The target is Hcp, a type VI protein secretion system component from Gammaproteobacteria.

Target sequence: MILVKFDKEIKGTSTVKGHEGWIEFNSYSLSIARHIQVQGADRDVGQAYMSELVLDKGADKTSPEFFIQSLVGKAFDKATIVVMHAAGAGKSSQKLLTIELVKPIVSSFSTCCAANCRPEEHISLNFVKINYKYNHFDGDIEKGSVEKSYDLIAKE

Starting minibinder sequence: DEFRRRLRAALAAYPEYARDREGVDELVRRFAEALAGLPEEARLYLVNRFGFLALTQRDPRRYEREAQASAELVARAYGVDPRRVRLRFPPQ

Predicted complex (target, then binder):
């Protein structure tokens, strides 16, 4: 389960305790690329560059807002993406991963629908800084977390 | 200037441009002129976009369209007229 919240809000439909009104997405993707040239035993390591973060969901009550944000929207202050790991029967879902984007802008909104299917939507976010936090669990007990951040402007 | 240095690195990452060092210098000048009206934060963000596109976008026409679209999006988000951020690419 993937839940997303934007500061200066787009209200979703989540009823998950602690994440009420968050927006449910089906998937996210993010990639980082840099060129590494291998010549014999040597490696030349190029600069690293990061993709926009891409989100996918079925159409819901937030769809018109993402439509208009992609046309005329300004940066939000923050977007928070939470990946919930499904717990076993009778257990609460666990927050496995938290991604925070600073100053995200909706850079694209695409939608398609086959006949007799729910419309699907792809939403891209650009951003100036990302924070990436992973929570480690043993059963249903959180054992710790690791967090790293990267500022695309400062490149640190 | 740090922006120009990073911009050069991002543009030189595209194989088509890397073959012509003088062409890259001219492209840096053109892009810097086109982006001069943007705040430094916006310009540095675009350097990341150009670099990512350079490493992942094989088709020069798609690279150019996406680079231009990104510049316009960022200009609009920062309250700058997107018509003033026209990137000038080399002939195909």
């Amino acid at each position: 389960m993937i839940l997303v919240k934007f500061d200066k809000e787009i209200k979703g439909t989540s009823t998950v305790k602690g994440h009420e009104g968050w927006i449910e997405f089906n998937s996210y993707s993010l990639s980082i690329a840099r060129h590494i040239q291998v010549q014999g035993a040597d490696r030349d390591v190029g600069q690293a560059y990061m993709s926009e973060l891409v989100l996918d969901k079925g159409a819901d009550k937030t769809s018109p807002e993402f439509f208009i944000q992609s046309l005329v929207g300004k940066a939000f202050d923050k977007a928070t993406i939470v990946v919930m790991h499904a717990a076993g029967a009778g257990k609460s879902s666990q927050k496995l991963l938290t991604i925070e984007l600073v100053k995200p802008i909706v850079s694209s909104f695409s939608t398609c629908c086959a006949a007799n299917c729910r419309p699907e939507e792809h939403i891209s976010l650009n951003f100036v800084k990302i924070n990436y936090k992973y929570n480690h669990f043993d059963g249903d007990i959180e054992k710790g977390s690791v967090e790293k951040s990267y500022d695309l402007i400062a490149k640190e | 200037d740090e922006f120009r240095r990073r911009l050069r690195a991002a543009l030189a990452a595209y194989p088509e441009y890397a073959r012509d060092r003088e062409g890259v210098d001219e492209l840096v000048r053109r892009f810097a002129e086109a982006l001069a009206g943007l705040p430094e934060e916006a310009r540095l963000y675009l350097v990341n976009r150009f670099g990512f596109l350079a490493l992942t976008q094989r088709d020069p026409r798609r690279y150019e369209r996406e680079a231009q679209a990104s510049a316009e999006l960022v200009a609009r988000a920062y309250g700058v007229d997107p018509r003033r951020v026209r990137l000038r690419f080399p002939p195909q």

All structures and binding outcomes here are computed predictions, and none has been tested by experiment.

The first step is L44Y, in helix 4 of the binder, where the leucine rests against target I153. Predicted affinity increases, and this design becomes the template for further replacements. The tyrosine lies against the same isoleucine, which its broad ring may cover more fully. Nearby, binder Y45 gains a hydrogen bond to target E52 and leaves target F127, while binder R49 loses touch with target E52, so the benefit may also involve these adjustments.

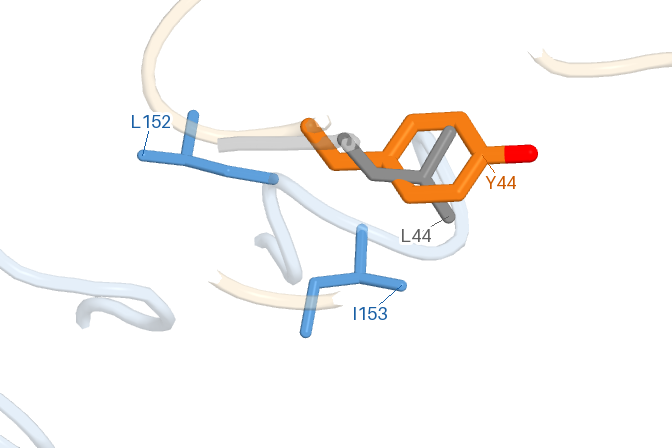
L44Y beside target L152 and I153, with the old side chain in gray, the new one in orange and target residues in blue. Only one of the repeated predictions is pictured each time, with dashes for its possible hydrogen bonds; some don't hold up in repeat predictions, and the text doesn't count them.

Next, F52A replaces a helix 4 phenylalanine that sits among target A33, Y49, M50 and S51. Computed binding goes down sharply, and the template stays. The variant has no reliably modelled position on the target, so its contacts cannot be read. A methyl group presumably leaves empty most of the space that the ring fills.

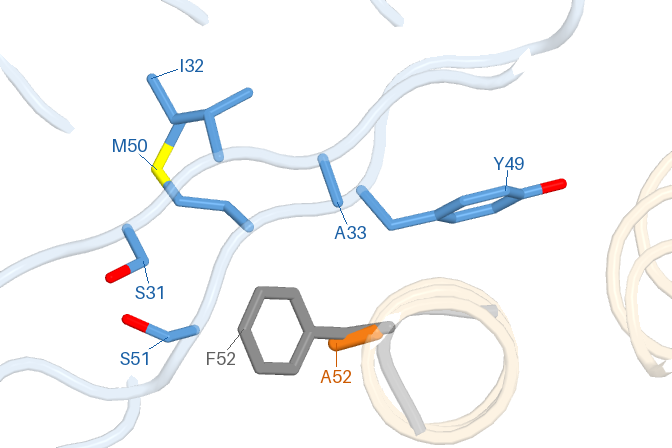
F52A, laid onto the earlier design's pose, with target S31, I32, A33, Y49, M50 and S51.

Y45F removes the hydroxyl from a helix 4 tyrosine that hydrogen-bonds to target E52 and leans on target N126. The variant comes out far behind in the prediction and is dropped. Its placement is uncertain, but a ring with no polar group probably suits these polar neighbors poorly.

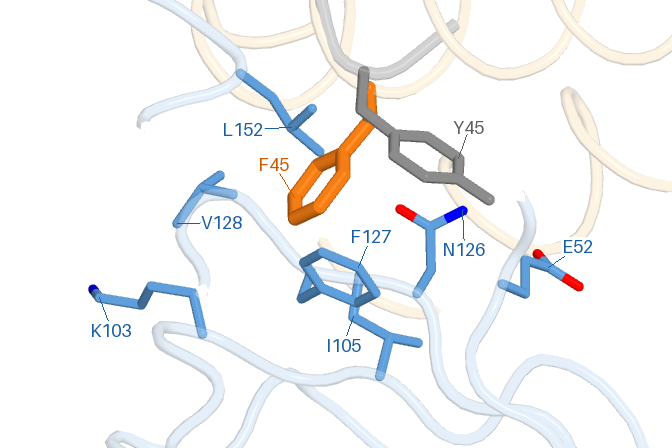
Y45F and the surrounding target residues, including E52, N126 and F127.

The following step is E41Q/F52H. Binder E41, also in helix 4, forms a salt bridge with target K103 and touches target V128 and I153, while binder F52 occupies the patch around target A33 and M50. Predicted affinity is lower, and neither replacement is kept. No dependable model of the complex emerges. Glutamine gives up the negative charge and histidine offers a smaller, more polar ring, so either could be responsible.

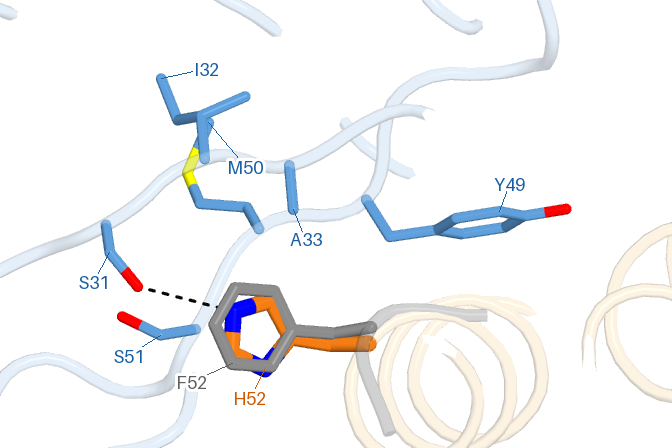
The F52H replacement with target S31, I32, A33, Y49, M50 and S51.

N48F changes a helix 4 asparagine that hydrogen-bonds to the backbone of target M50 and contacts target L152. It is predicted to be very damaging, and the asparagine remains. How the variant would sit is unclear. Phenylalanine cannot make the hydrogen bond, and its bulk may not fit so close to the target's main chain.

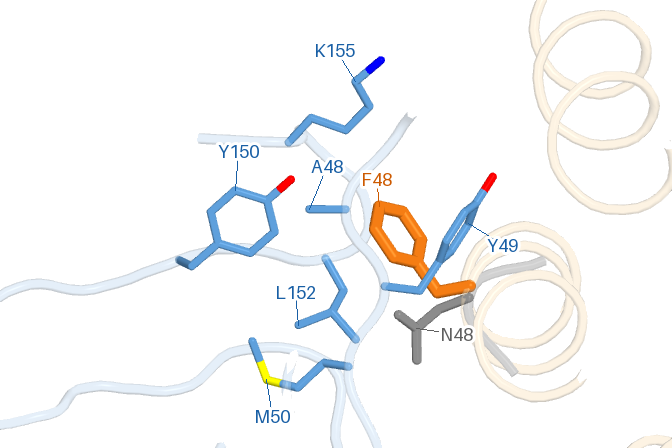
N48F near target Y49, M50 and L152.

Y45H returns to the binder tyrosine that meets target E52 and N126. Computed binding goes down, and the template is unchanged. Again the complex cannot be modelled with confidence. Histidine can form hydrogen bonds, but it is shorter than tyrosine and may not reach a useful partner.

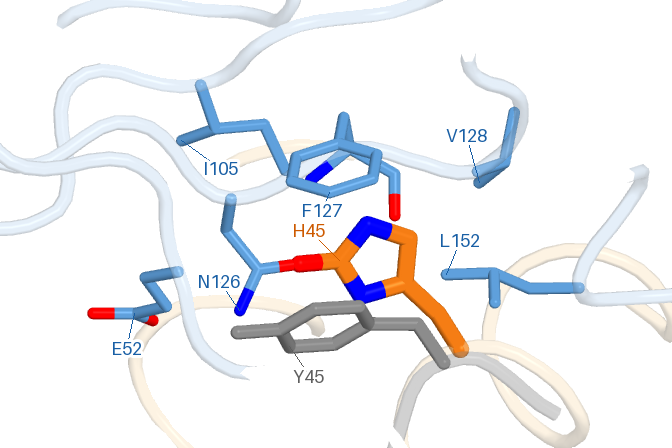
Y45H with nearby target residues, including E52, N126 and V128.

With F52L, leucine takes the place of the binder ring lying against target A33, Y49, M50 and S51. Predicted affinity decreases steeply, so the phenylalanine is retained. There is no trustworthy pose to inspect. Taken with the alanine result, this suggests that hydrophobic character is not enough and that the site favors a large, flat ring.

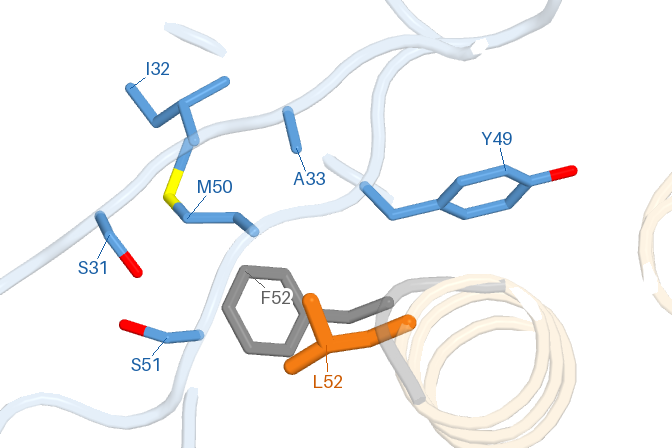
F52L among target S31, I32, A33, Y49, M50 and S51.

Y78M moves to helix 5 of the binder, where the tyrosine contacts I105 on a target strand. This variant comes out behind in the prediction and is set aside. The modelling does not settle on a binding arrangement. Flexible methionine may cover the isoleucine less well, or may give less support to the binder's own fold.

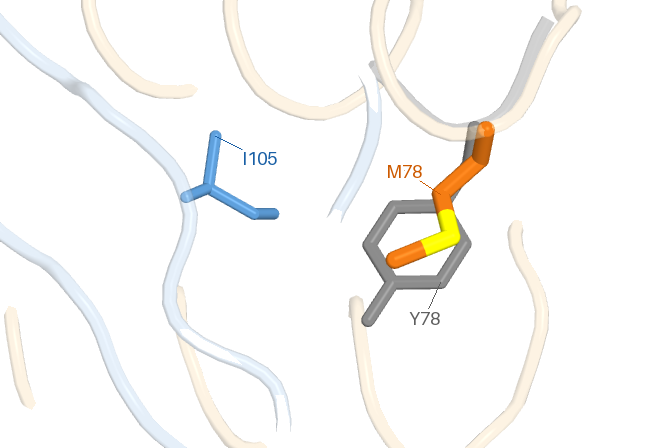
Y78M next to target I105.

Y45H/G79N combines a change to the binder tyrosine at target E52 and N126 with one to a binder loop glycine that only grazes target K74. Predicted affinity is lower, and the pair is discarded. The pose is uncertain here too. Since Y45H alone gives a similar result, the asparagine shows no sign of compensating for it.

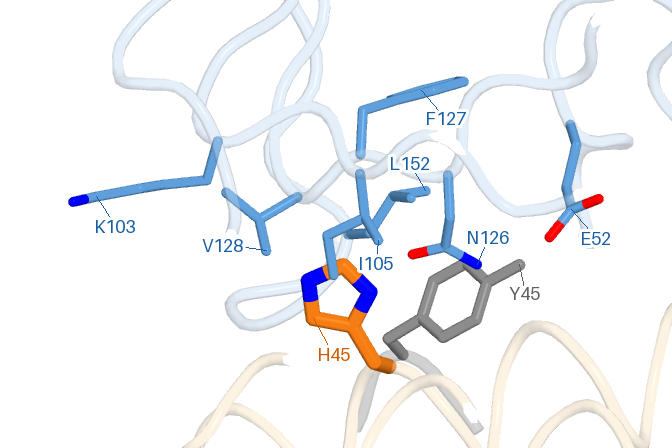
The Y45H replacement of this pair, with target residues including E52, K103 and N126.

E41L replaces the binder glutamate that pairs with target K103 and touches target V128 and I153. Computed binding goes down a long way, and the template holds. No reliable contacts are available for the leucine. It might seem a good match for valine and isoleucine, but it cannot form the salt bridge, which appears to matter more.

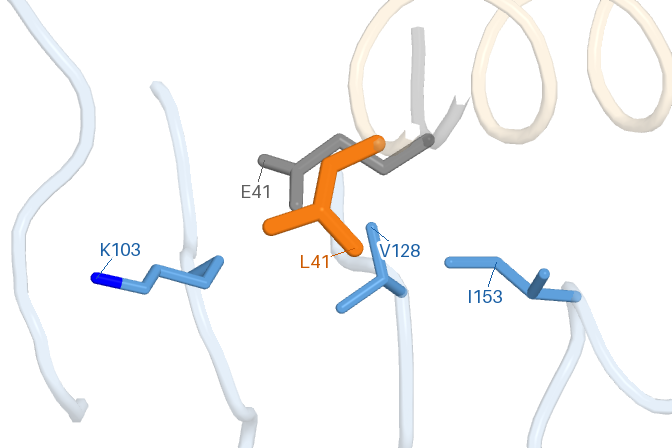
E41L facing target K103, V128 and I153.

In F52Y/L73M, the binder's F52 starts out against target A33, Y49, M50 and S51, and its L73, in helix 5, against target S107. The pair is predicted to be advantageous and gives the new template. Binder Y52 keeps all of those ring contacts and adds a hydrogen bond to target S31, while binder M73 still rests on the serine. The added bond is a plausible source of the gain, although neither replacement is tested alone.

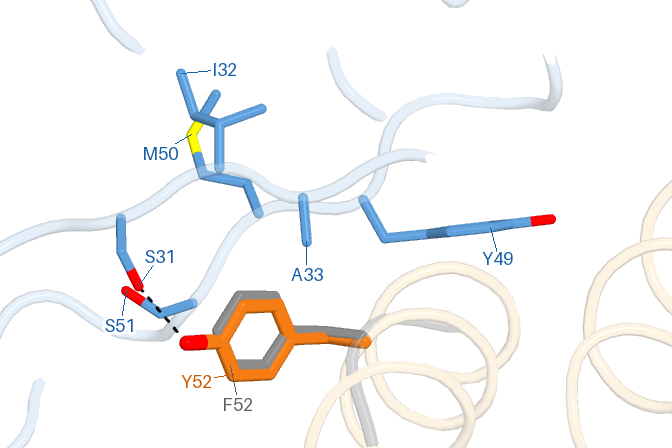
The F52Y replacement with target S31, I32, A33, Y49, M50 and S51.

M73Y then exchanges the binder methionine at target S107 for a tyrosine. Predicted affinity decreases, and methionine is kept. The tyrosine maintains the contact and adds a hydrogen bond to the backbone of that serine, and binder R49 gains a salt bridge with target E52. These contacts do not explain the decline, a reminder that extra polar bonds need not improve a design.

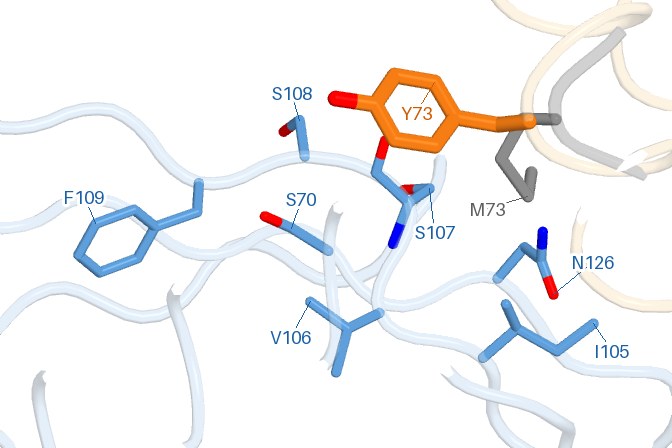
M73Y near target residues including I105, S107 and N126.

R49G removes a helix 4 arginine that, in the current template, lies against target E52. The replacement is predicted to be severely damaging and is not adopted. The variant cannot be placed on the target with any assurance. Glycine loses both the contact and a positive charge near the glutamate, and it may also destabilize the helix that carries much of the interface.

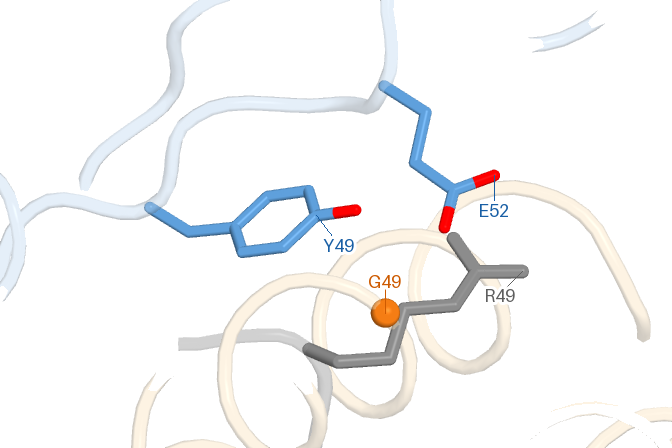
Binder R49G with target Y49 and E52.

Y45R again replaces the binder tyrosine that hydrogen-bonds to target E52 and touches target N126. Computed binding goes up greatly, and the variant becomes the template. The arginine gives up the bond to target E52 but hydrogen-bonds to the backbones of target K103 and N126 and to the N126 side chain, while lying against target I105 and V128. Elsewhere, binder E41 leaves target I153 to nestle against target K103, and binder M73 reaches target N126. Arginine's long stem and several hydrogen-bond donors probably satisfy this mixed surface in a way that tyrosine, phenylalanine and histidine cannot.

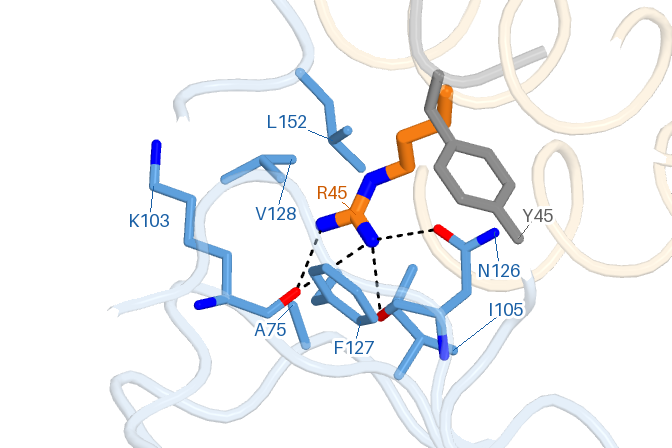
Y45R among target residues including K103, I105, N126 and V128.

R45L/Y52F alters two binder residues together: the arginine bonded to target K103 and N126, and the tyrosine bonded to target S31. The design comes out behind in the prediction, leaving the template as it is. Binder L45 touches only target V128 and I153, binder F52 keeps the ring contacts without the hydrogen bond, and binder E41 shifts back toward target I153. The lost hydrogen bonds are the likely cost, but it cannot be divided between the two positions.

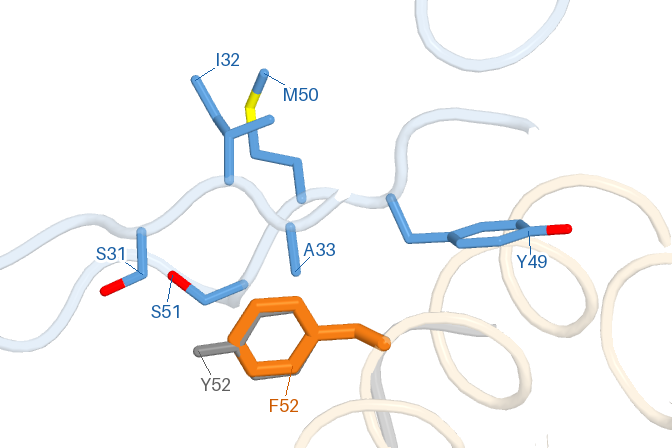
The Y52F replacement with target S31, I32, A33, Y49, M50 and S51.

E41D/Y52L changes the binder glutamate at target K103 and V128, along with the binder tyrosine at target S31, A33, Y49, M50 and S51. Predicted affinity is much lower, and both replacements are rejected. Binder D41 contacts only target I153, apparently too short to reach the lysine despite having the same charge. Binder L52 loses target S31 and A33. Both losses agree with earlier steps, though their separate effects here are unknown.

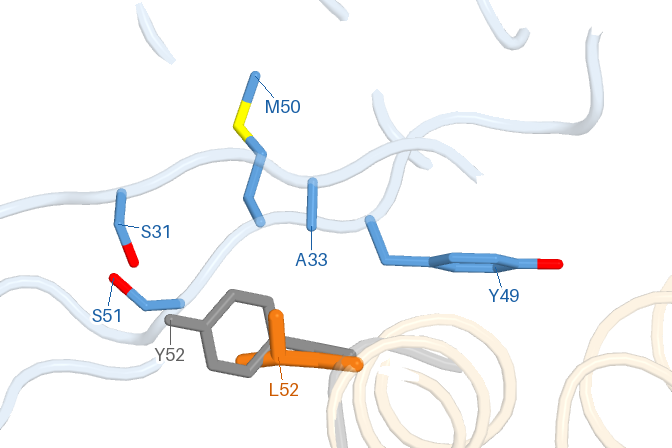
The Y52L replacement with target S31, A33, Y49, M50 and S51.

A9V lies in helix 1 of the binder, where the alanine just brushes target Q47 and Y49. It is predicted to be tolerated, with binding essentially unchanged, and the template keeps its alanine. Valine makes the same faint contacts, suggesting that this position is too peripheral for a little extra bulk to matter.

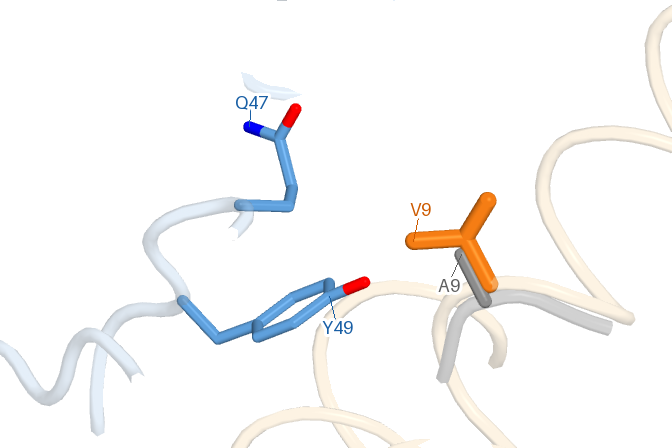
A9V beside target Q47 and Y49.

The best design overall carries L44Y/Y45R/F52Y/L73M. It comes out far ahead of the starting design in the prediction, and its interface is modelled with confidence.

Final sequence: DEFRRRLRAALAAYPEYARDREGVDELVRRFAEALAGLPEEARYRLVNRFGYLALTQRDPRRYEREAQASAEMVARAYGVDPRRVRLRFPPQ

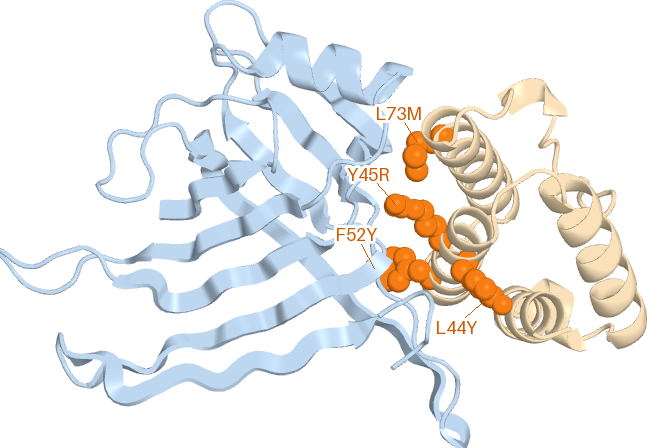
The final complex, with the target in pale blue, the binder in pale orange and the side chains that differ from the start as orange spheres.

Against this target, the predictions favor an interface carried by binder helix 4. They favor glutamate at 41 to reach target K103, tyrosine at 44 over target I153, and arginine at 45 to bond with target K103 and N126. They also favor keeping asparagine at 48 for the backbone of target M50, arginine at 49 beside target E52, and a large aromatic ring at 52, with tyrosine able to reach target S31. In helix 5, methionine is preferred to tyrosine at 73, and tyrosine to methionine at 78. Binder R6, A10, L55, R76 and A77 add contacts in the model but are untested. The predictions argue against shrinking the ring at 52, putting glycine at 49 or histidine at 45, and trading the polar contacts at 41, 45 or 48 for purely hydrophobic side chains.